# A nanobody against uroporphyrin-III c-methyltransferase

An arginine in a loop of the target stands apart from the rest of the site, facing the nanobody's framework while the binding loops cover its surroundings. The target is uroporphyrin-III c-methyltransferase from Alphaproteobacteria, possibly just one domain of it. All structures here are computed, as is every verdict on whether a change helps, harms or preserves binding; nothing is measured.

Target: MHSPISIGRVYEPSSPDDGLRVLVDRLWPRGLSKNEAAVDLWPKDITPSSELRKLYHSGSMSWDDFYKAYQRELNAADDALQAFEQTVSGRCLRLLTAAKNLERNHAVVLREVLLRRARG

Starting nanobody: QVQLVESGGGLVQAGGSLRLSCVVSGSVSSLNVVGWYRQAPGKQRELVAAILTYDRLNYVDSVKGRFTISKDNAKKTVYLQMNSLKPEDTADYFCNLILDPTTLPYVWGQGTQVTVSS

Structure prediction before any mutation:
């Protein structure tokens, strides 16, 4: 059995059903107070590197290339991922991002990696 | 160094109550994200109850209405009040503290055993 992992925009109001609210952007969302965001964890070392983020947002990199590059960054960050997994073990997670496209963003990639690692 | 010591476990009959305590020692200024987990033999550790940022509460469905998590920042202590105990609640109970949301250091105690007899 897997603990649920959902994805949402950090600007949406929190819900009691969110579980642990995890900000997965490297930068704090503009115009949002800490109280409004209600972020429990901000694991910057498992977010995309600044270099990768800049390449993708500039339009220099396709979604497919970003997807693969971010997966490579996560594979190289095994210690950080293990620490995160132990911290959140047994909890429902809501991954939060300022990204507007909720179907093609780094939180989708992270969710897939976390679910794959939980299976074994 | 931060250490967590659980206490208050024991043997209790079904329908009874126990109060678990988790005392936090070391260089800790406040209790931010704290929780209780449990692990029965041969099973994975599971969340029981947590206090999240801004005192948001999180309980697993099987304990809602029976268990209450609380904290006392002055005493650096986290509590779990367990009422209407069932044999299914039998497990080792562990507290957990997250010291800093950005660095993700987690701290676990050694646990306290709760056994609920029918």
């Amino acid at each position: 059995m897997h603990s649920p992992i959902s994805i949402g925009r950090v600007y949406e109001p929190s819900s009691p059903d969110d579980g642990l609210r995890v900000l997965v952007d490297r930068l704090w969302p503009r115009g949002l107070s800490k109280n409004e965001a209600a972020v429990d964890l901000w694991p910057k070392d498992i977010t995309p590197s600044s270099e990768l983020r800049k390449l993708y947002h500039s339009g220099s990199m396709s979604w497919d290339d970003f997807y693969k590059a971010y997966q490579r960054e996560l594979n190289a960050a095994d210690d950080a991922l293990q620490a995160f997994e132990q911290t959140v073990s047994g909890r429902c997670l809501r991954l939060l991002t300022a990204a507007k496209n909720l179907e093609r963003n780094h939180a989708v990639v992270l969710r897939e990696v976390l679910l794959r690692r939980a299976r074994g | 160094q931060v250490q967590l010591v659980e206490s208050g476990g024991g043997l209790v009959q079904a329908g009874g109550s126990l109060r678990l305590s988790c005392v936090v020692s070391g260089s800790v200024s406040s209790l931010n994200v704290v929780g209780w987990y449990r692990q029965a033999p041969g099973k994975q550790r599971e969340l029981v109850a947590a206090i999240l940022t801004y005192d948001r509460l999180n309980y697993v469905d099987s304990v809602k209405g029976r268990f209450t998590i609380s904290k006392d920042n002055a005493k650096k202590t986290v509590y779990l009040q367990m009422n209407s105990l069932k044999p299914e609640d039998t497990a080792d109970y562990f507290c957990n503290l997250i010291l800093d949301p950005t660095t993700l250091p987690y701290v676990w105690g050694q646990g306290t055993q709760v056994t609920v007899s029918s």

Numbering is sequential along each chain, with no antibody scheme. That arginine is the target's R91, met by the binder's Y37 and L47. CDR2 lies along target K34 to D40, while CDR3 covers L41, W42, P43 and the helix bearing F84 and T87. Each mutant is made from the running best, initially the starting design, and compared with it.

## V33Y

The binder's V33, in CDR1, only grazes target D40 and R91. What happens with a tyrosine there?

The mutant is predicted to bind worse and is dropped. It cannot be placed reliably on the target, so any reason is an inference: perhaps the site does not accommodate a ring.

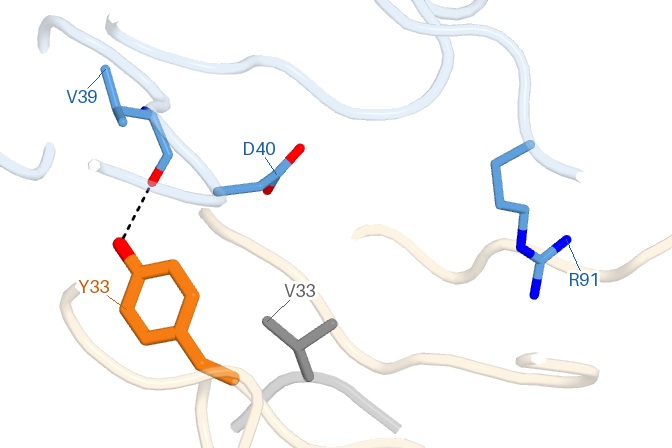
V33Y near target V39, D40 and R91, with the old side chain gray, the new one orange and target residues blue. These views use one predicted model apiece and draw its polar contacts as dashes; the description keeps to bonds found in a majority of the models.

## T102W

T102, in the binder's CDR3, rests against target W42. How does one tryptophan fare beside another?

Predicted affinity falls, and threonine stays. No dependable binding mode emerges. Aromatic rings can stack, but this one may be too bulky for the space.

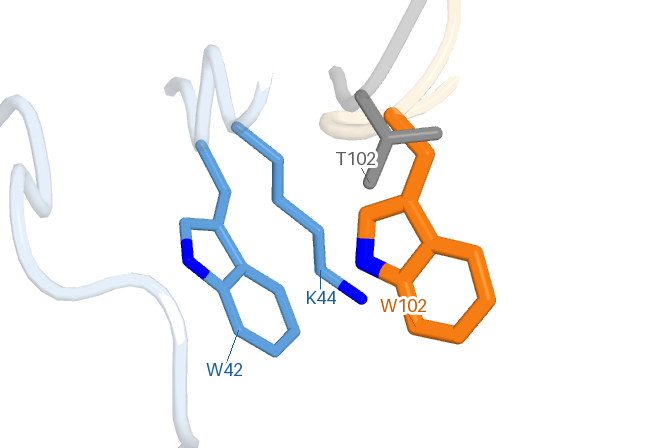
T102W beside target W42 and K44.

## G35R + R56L + P101I

The binder's G35, in CDR1, brushes target R91. R56, in CDR2, lies against the like-charged R21 and against A38, hydrogen-bonds to the A38 backbone and forms a salt bridge with D40. P101, in CDR3, touches L41 and pairs backbone to backbone with W42. What comes of replacing all three?

The combination is inferior by the score and is discarded, its placement uncertain. Leucine cannot form the salt bridge, and the new arginine could repel R91, but no single change can be blamed.

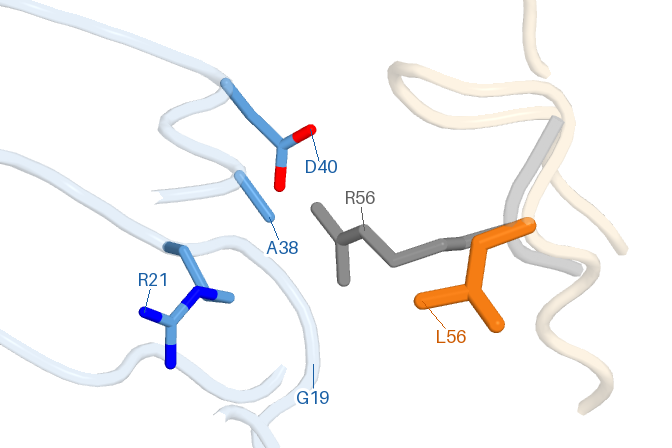
R56L laid onto the earlier design's pose, with target G19, R21, A38 and D40.

## A50S

The binder's A50, in CDR2, makes faint contact with target R91. Does adding a hydroxyl matter?

The modelled interface improves, and this mutant becomes the running best. S50 hydrogen-bonds to R91, although the binder's Y37 stops packing against that arginine. Serine probably suits the spot because it offers an acceptor with little extra volume.

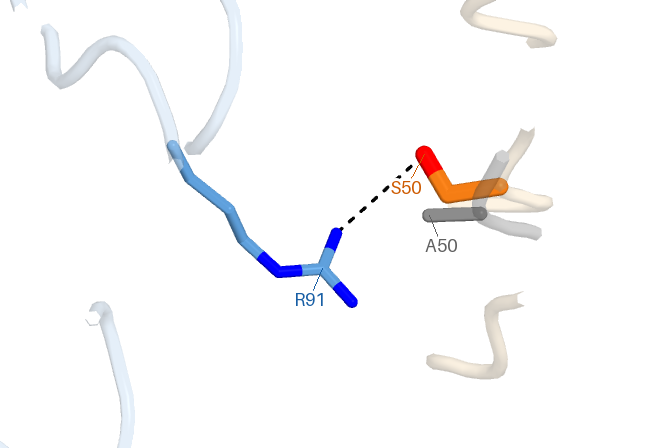
A50S beside target R91.

## G35V

The binder's G35 has no side chain and lies at the edge of contact with target R91. What does valine alone do here?

It is predicted to be severely damaging, so glycine remains. The model finds no convincing arrangement. Both mutants that replace this glycine lose ground, suggesting that the space, or the backbone freedom, is needed.

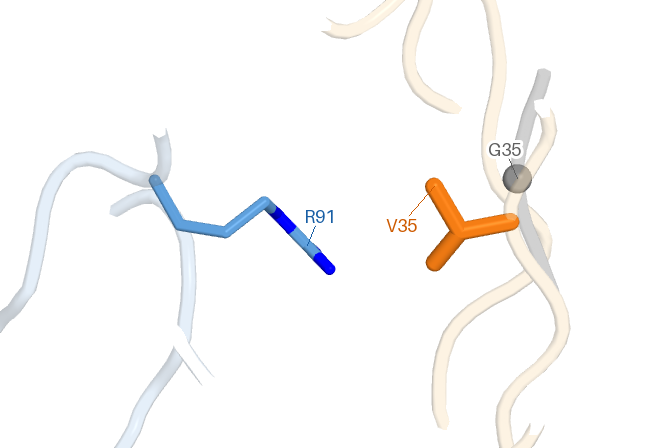
G35V near target R91.

## Y54R

Y54, in the binder's CDR2, lies across target K34, N35 and A38 and hydrogen-bonds to the N35 backbone. How does arginine compare?

The change is predicted to be tolerated, with no clear gain, and is not kept. R54 still covers N35 and A38 but loses K34 and the hydrogen bond. Elsewhere, binder V33 meets D40 and T53 bonds to the A38 backbone, while Y37 loses its bond to the S89 backbone. Gains and losses seem to cancel.

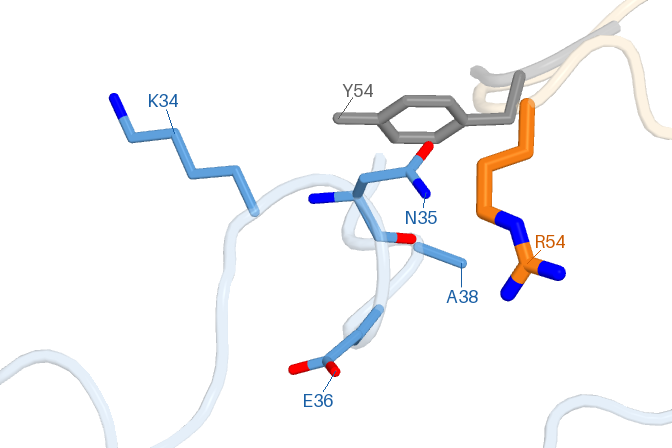
Y54R with target K34, N35, E36 and A38.

## V33H

In the running best, binder V33 lightly touches target L20 and D40. What about histidine, which could donate a hydrogen bond to the aspartate?

Predicted affinity falls steeply, and valine is retained. The complex is too uncertain to show contacts. As with tyrosine, the ring may fit poorly, whatever bond it could offer.

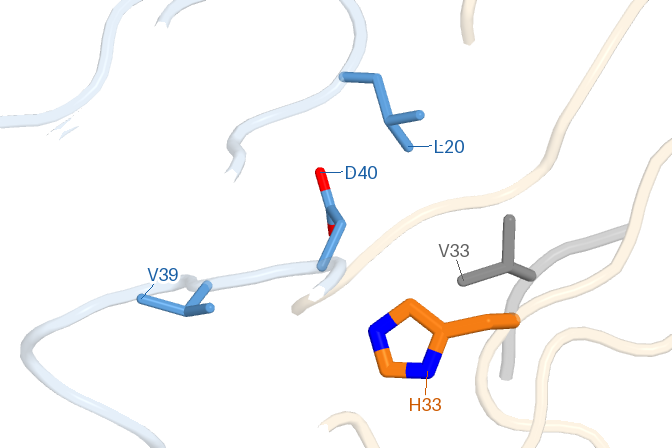
V33H near target L20, V39 and D40.

## V34P + R56K + L104Y

The binder's V34, in CDR1, skims target R91. R56 lies against R21, bonds to the A38 backbone and pairs with D40. L104, in CDR3, sits on L41, P43 and F84, its backbone hydrogen-bonded to T87. How do these three changes work together?

The mutant is far inferior by the score and is set aside, with no trustworthy pose. Proline could disturb the backbone, lysine has fewer hydrogen-bond donors than arginine, and tyrosine adds bulk. Their effects cannot be separated.

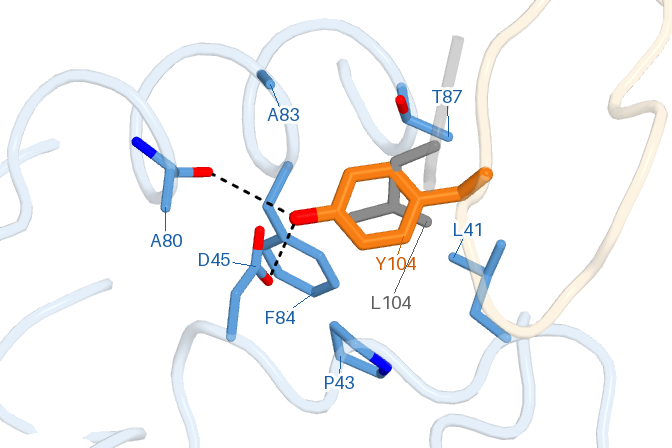
L104Y among target L41, P43, D45, F84 and T87.

## Y54T

Binder Y54 still spans target K34, N35 and A38, bonding to the N35 backbone. What if the side chain is short?

The modelled interface deteriorates, so tyrosine stays. T54 reaches only A38, and the nanobody shifts. Binder L52 gains L20 and D40, and T53 gains A38, but Y37 loses its bonds to S89 and R91, and R56 leaves R21. Since arginine is tolerated, reach probably matters more here than aromaticity.

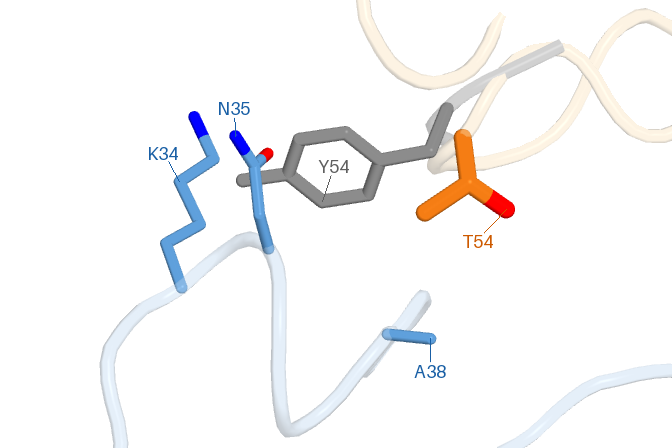
Y54T with target K34, N35 and A38.

## T102V

Binder T102 leans on target W42. Valine has nearly the same shape, with a methyl replacing the hydroxyl. Does the target distinguish them?

This mutant is predicted to bind better and takes over as the running best. V102 contacts both W42 and K44. Binder L52 gains D40 and Y106 gains T87, while P101 leaves L41. Given the tryptophan result, a compact nonpolar group seems best suited to the indole and the lysine's hydrocarbon stem.

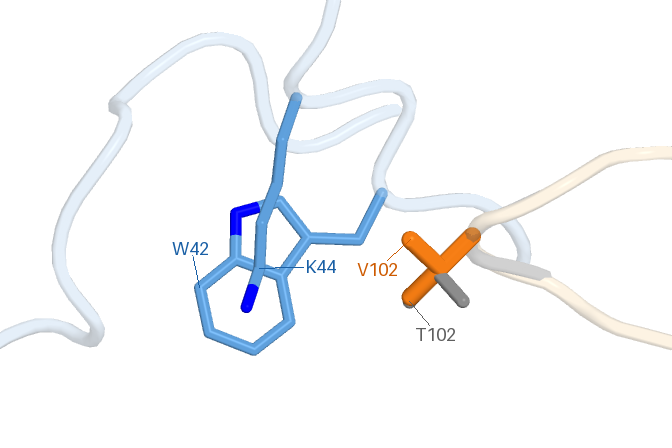
T102V against target W42 and K44.

## V33L

Binder V33 is just within reach of target L20, D40 and R91. What does leucine, one carbon larger, do?

The mutant is predicted to bind much worse and is dropped, again without a reliable placement. Tyrosine, histidine and leucine all extend further than valine, and none branches at the beta carbon. Tight space or a need for that branch would fit all three.

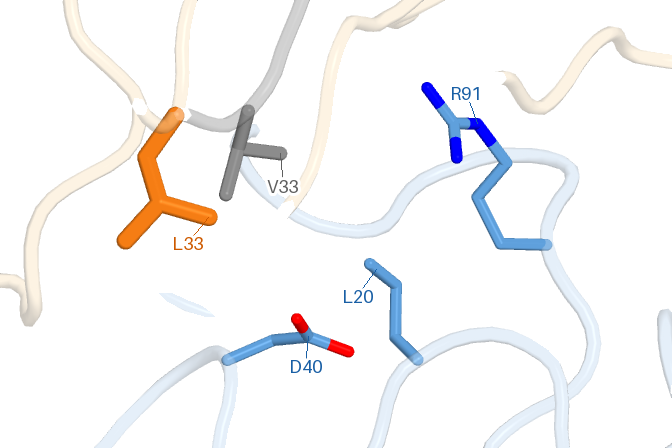
V33L near target L20, D40 and R91.

## V34I + Y54R + P101R

Binder V34 hardly meets target R91. Y54 covers K34, N35 and A38 and bonds to the N35 backbone, while P101 now offers only its backbone pairing with W42. What follows from an isoleucine and two arginines?

The set is predicted to be advantageous, and all three changes enter the running best. R101 keeps the W42 pairing, lies against W28, D40 and L41, and hydrogen-bonds to the backbones of K34 and V39. R54 contacts E36 and A38 and bonds to the E36 backbone. I34 has no lasting target contact. Binder V33 gains D40 and T53 gains V39, while R56 loses its bond to A38.

Arginine's long stem and donor-rich tip suit a loop with exposed carbonyls. R101 is a plausible contributor, since Y54R alone was neutral earlier, but it is never tested by itself.

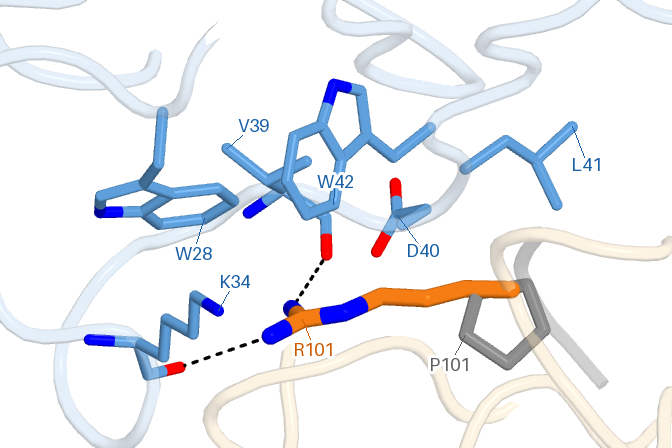
P101R among target W28, K34, V39, D40, L41 and W42.

## I98P

I98, in the binder's CDR3, nestles against target L41 and T87. How does proline, also nonpolar, perform?

Predicted affinity falls sharply, and isoleucine stays. No credible pose is found. Proline shortens the side chain's reach and removes a backbone NH, so both packing and loop shape may suffer.

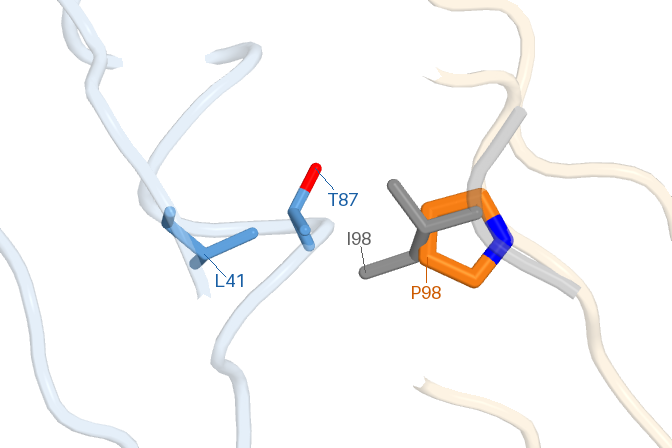
I98P laid onto the earlier design's pose, with target L41 and T87.

## T53N + N58D + L104Y

In the binder's CDR2, T53 contacts target V39 and D40, bonding to D40 through both backbone and hydroxyl, and N58 grazes G19 and R91. L104 rests on L41 and F84. What is the effect of changing all three?

The modelled interface deteriorates greatly, and none is kept. N53 retains the backbone bond to D40 but trades the side-chain bond for one to the V39 backbone. D58 only brushes G19. Y104 spreads over P43, D45, A83, F84 and T87, bonding to D45 and T87, but leaves L41.

Binder R101 also loses W28 and L41, and R56 loses A38, though R54 and R56 find new bonds to N35 and G19. Uncovering L41 may be costly, but the contacts do not clearly explain so large a drop.

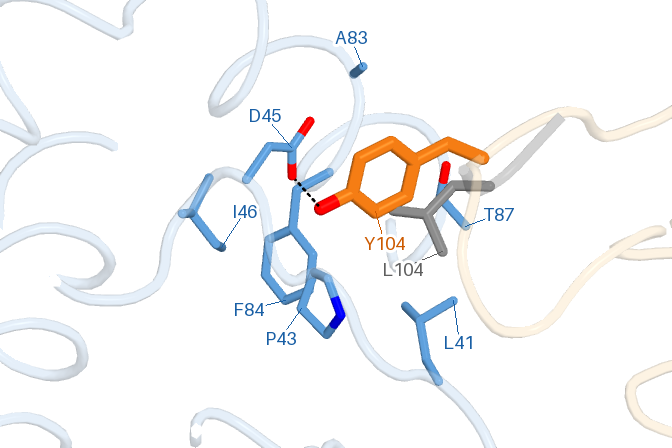
L104Y with target L41, P43, D45, A83, F84 and T87.

## L104D

Binder L104 still sits on target L41 and F84. What happens with aspartate, similar in outline but charged?

The change is predicted to be highly damaging, so leucine remains. The binding mode becomes uncertain. Burying a carboxylate against hydrophobic residues would strip away its water with little in return.

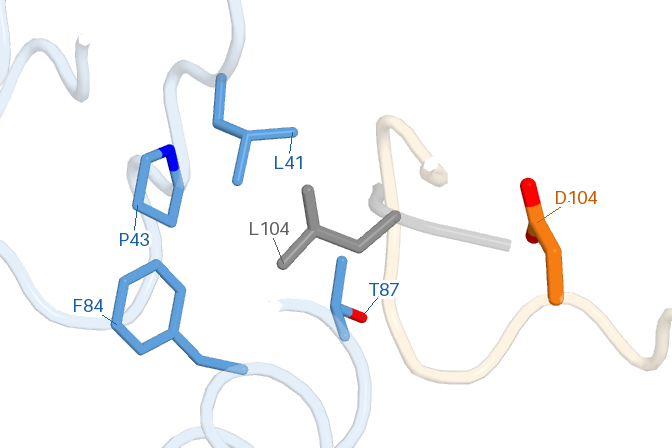
L104D laid onto the earlier design's pose, with target L41, P43, F84 and T87.

## P105E

P105, in the binder's CDR3, has no persistent contact with the target. What difference does glutamate make?

The mutant is superior by the score and becomes the running best. E105 makes no steady contact either, but its neighbour L104 regains target P43. Removing proline may let the loop settle, although the contacts leave the cause open.

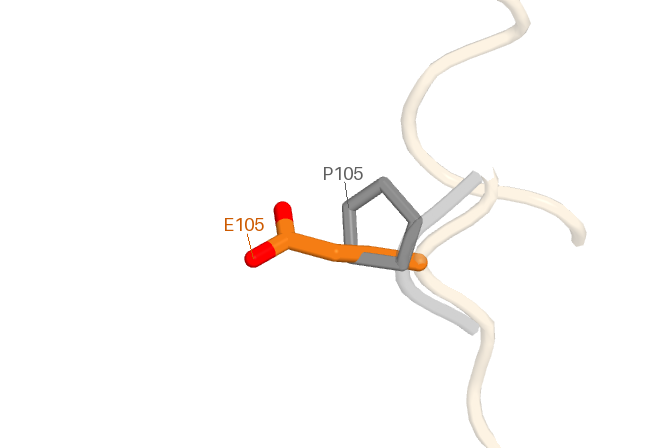
P105E, with no target residue close enough to be drawn.

## T53V

Binder T53 lies against target V39 and D40, with backbone and hydroxyl both bonded to D40. How much does the hydroxyl count?

Predicted affinity is essentially unchanged, and the running best keeps threonine. V53 preserves the packing and the backbone bond, losing only the side-chain bond. Shape and backbone therefore seem to matter more than the hydroxyl.

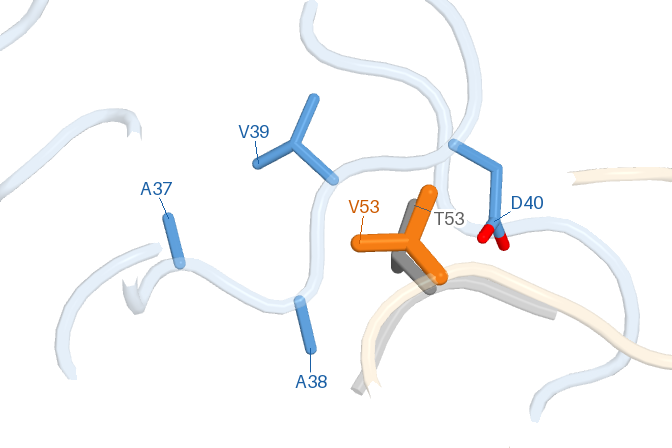
T53V beside target A37, A38, V39 and D40.

## N58I

Binder N58 now hydrogen-bonds to target R91. What happens when a nonpolar side chain takes its place?

The change is predicted to be tolerated, without benefit, so asparagine stays. I58 loses the bond and merely skims P16 and G19. That bond appears dispensable, perhaps because binder Y37 and S50 also engage R91.

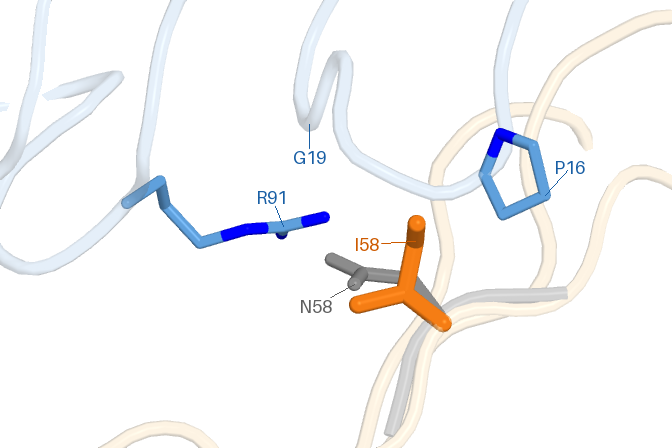
N58I near target P16, G19 and R91.

## What the target wants from a binder

The best design overall carries V34I + A50S + Y54R + P101R + T102V + P105E. It is predicted to bind far better than the start, and its modelled interface is confident.

Final nanobody: QVQLVESGGGLVQAGGSLRLSCVVSGSVSSLNVIGWYRQAPGKQRELVASILTRDRLNYVDSVKGRFTISKDNAKKTVYLQMNSLKPEDTADYFCNLILDRVTLEYVWGQGTQVTVSS

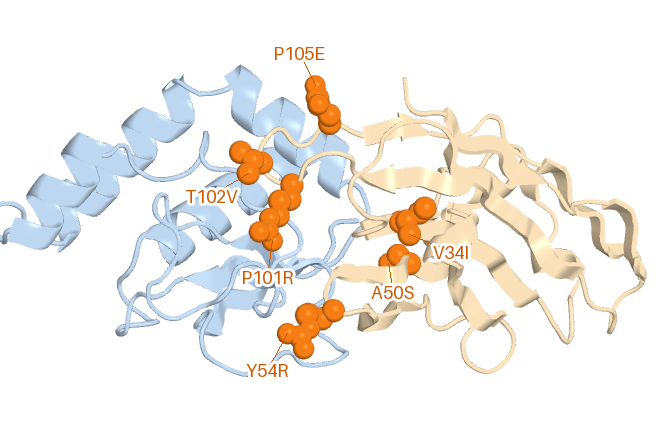
The whole final complex, with the target pale blue, the binder pale orange and side chains that differ from the start as orange spheres.

Around target R91, the predictions favor a small hydrogen-bond acceptor at binder position 50, alongside Y37 and L47. Along target E36 to W42, they favor a long side chain at binder 54 and a compact, branched one at 53, whose backbone bonds to D40. R56 supplies a salt bridge to D40, and R101 reaches W28 and the V39 backbone while pairing with W42, though neither arginine is tested alone.

Over target L41, W42, P43, F84 and T87, the predictions favor aliphatic side chains: the binder's I98, V102 and L104. Glutamate is preferred to proline at 105, apparently indirectly, while 58 is more forgiving.

The changes to avoid in the binder, by these predictions, are larger residues at 33, a side chain at 35, a short one at 54, proline at 98, a bulky ring at 102 and a negative charge at 104. Light contact, as at V33 and G35, does not mean there is room to spare.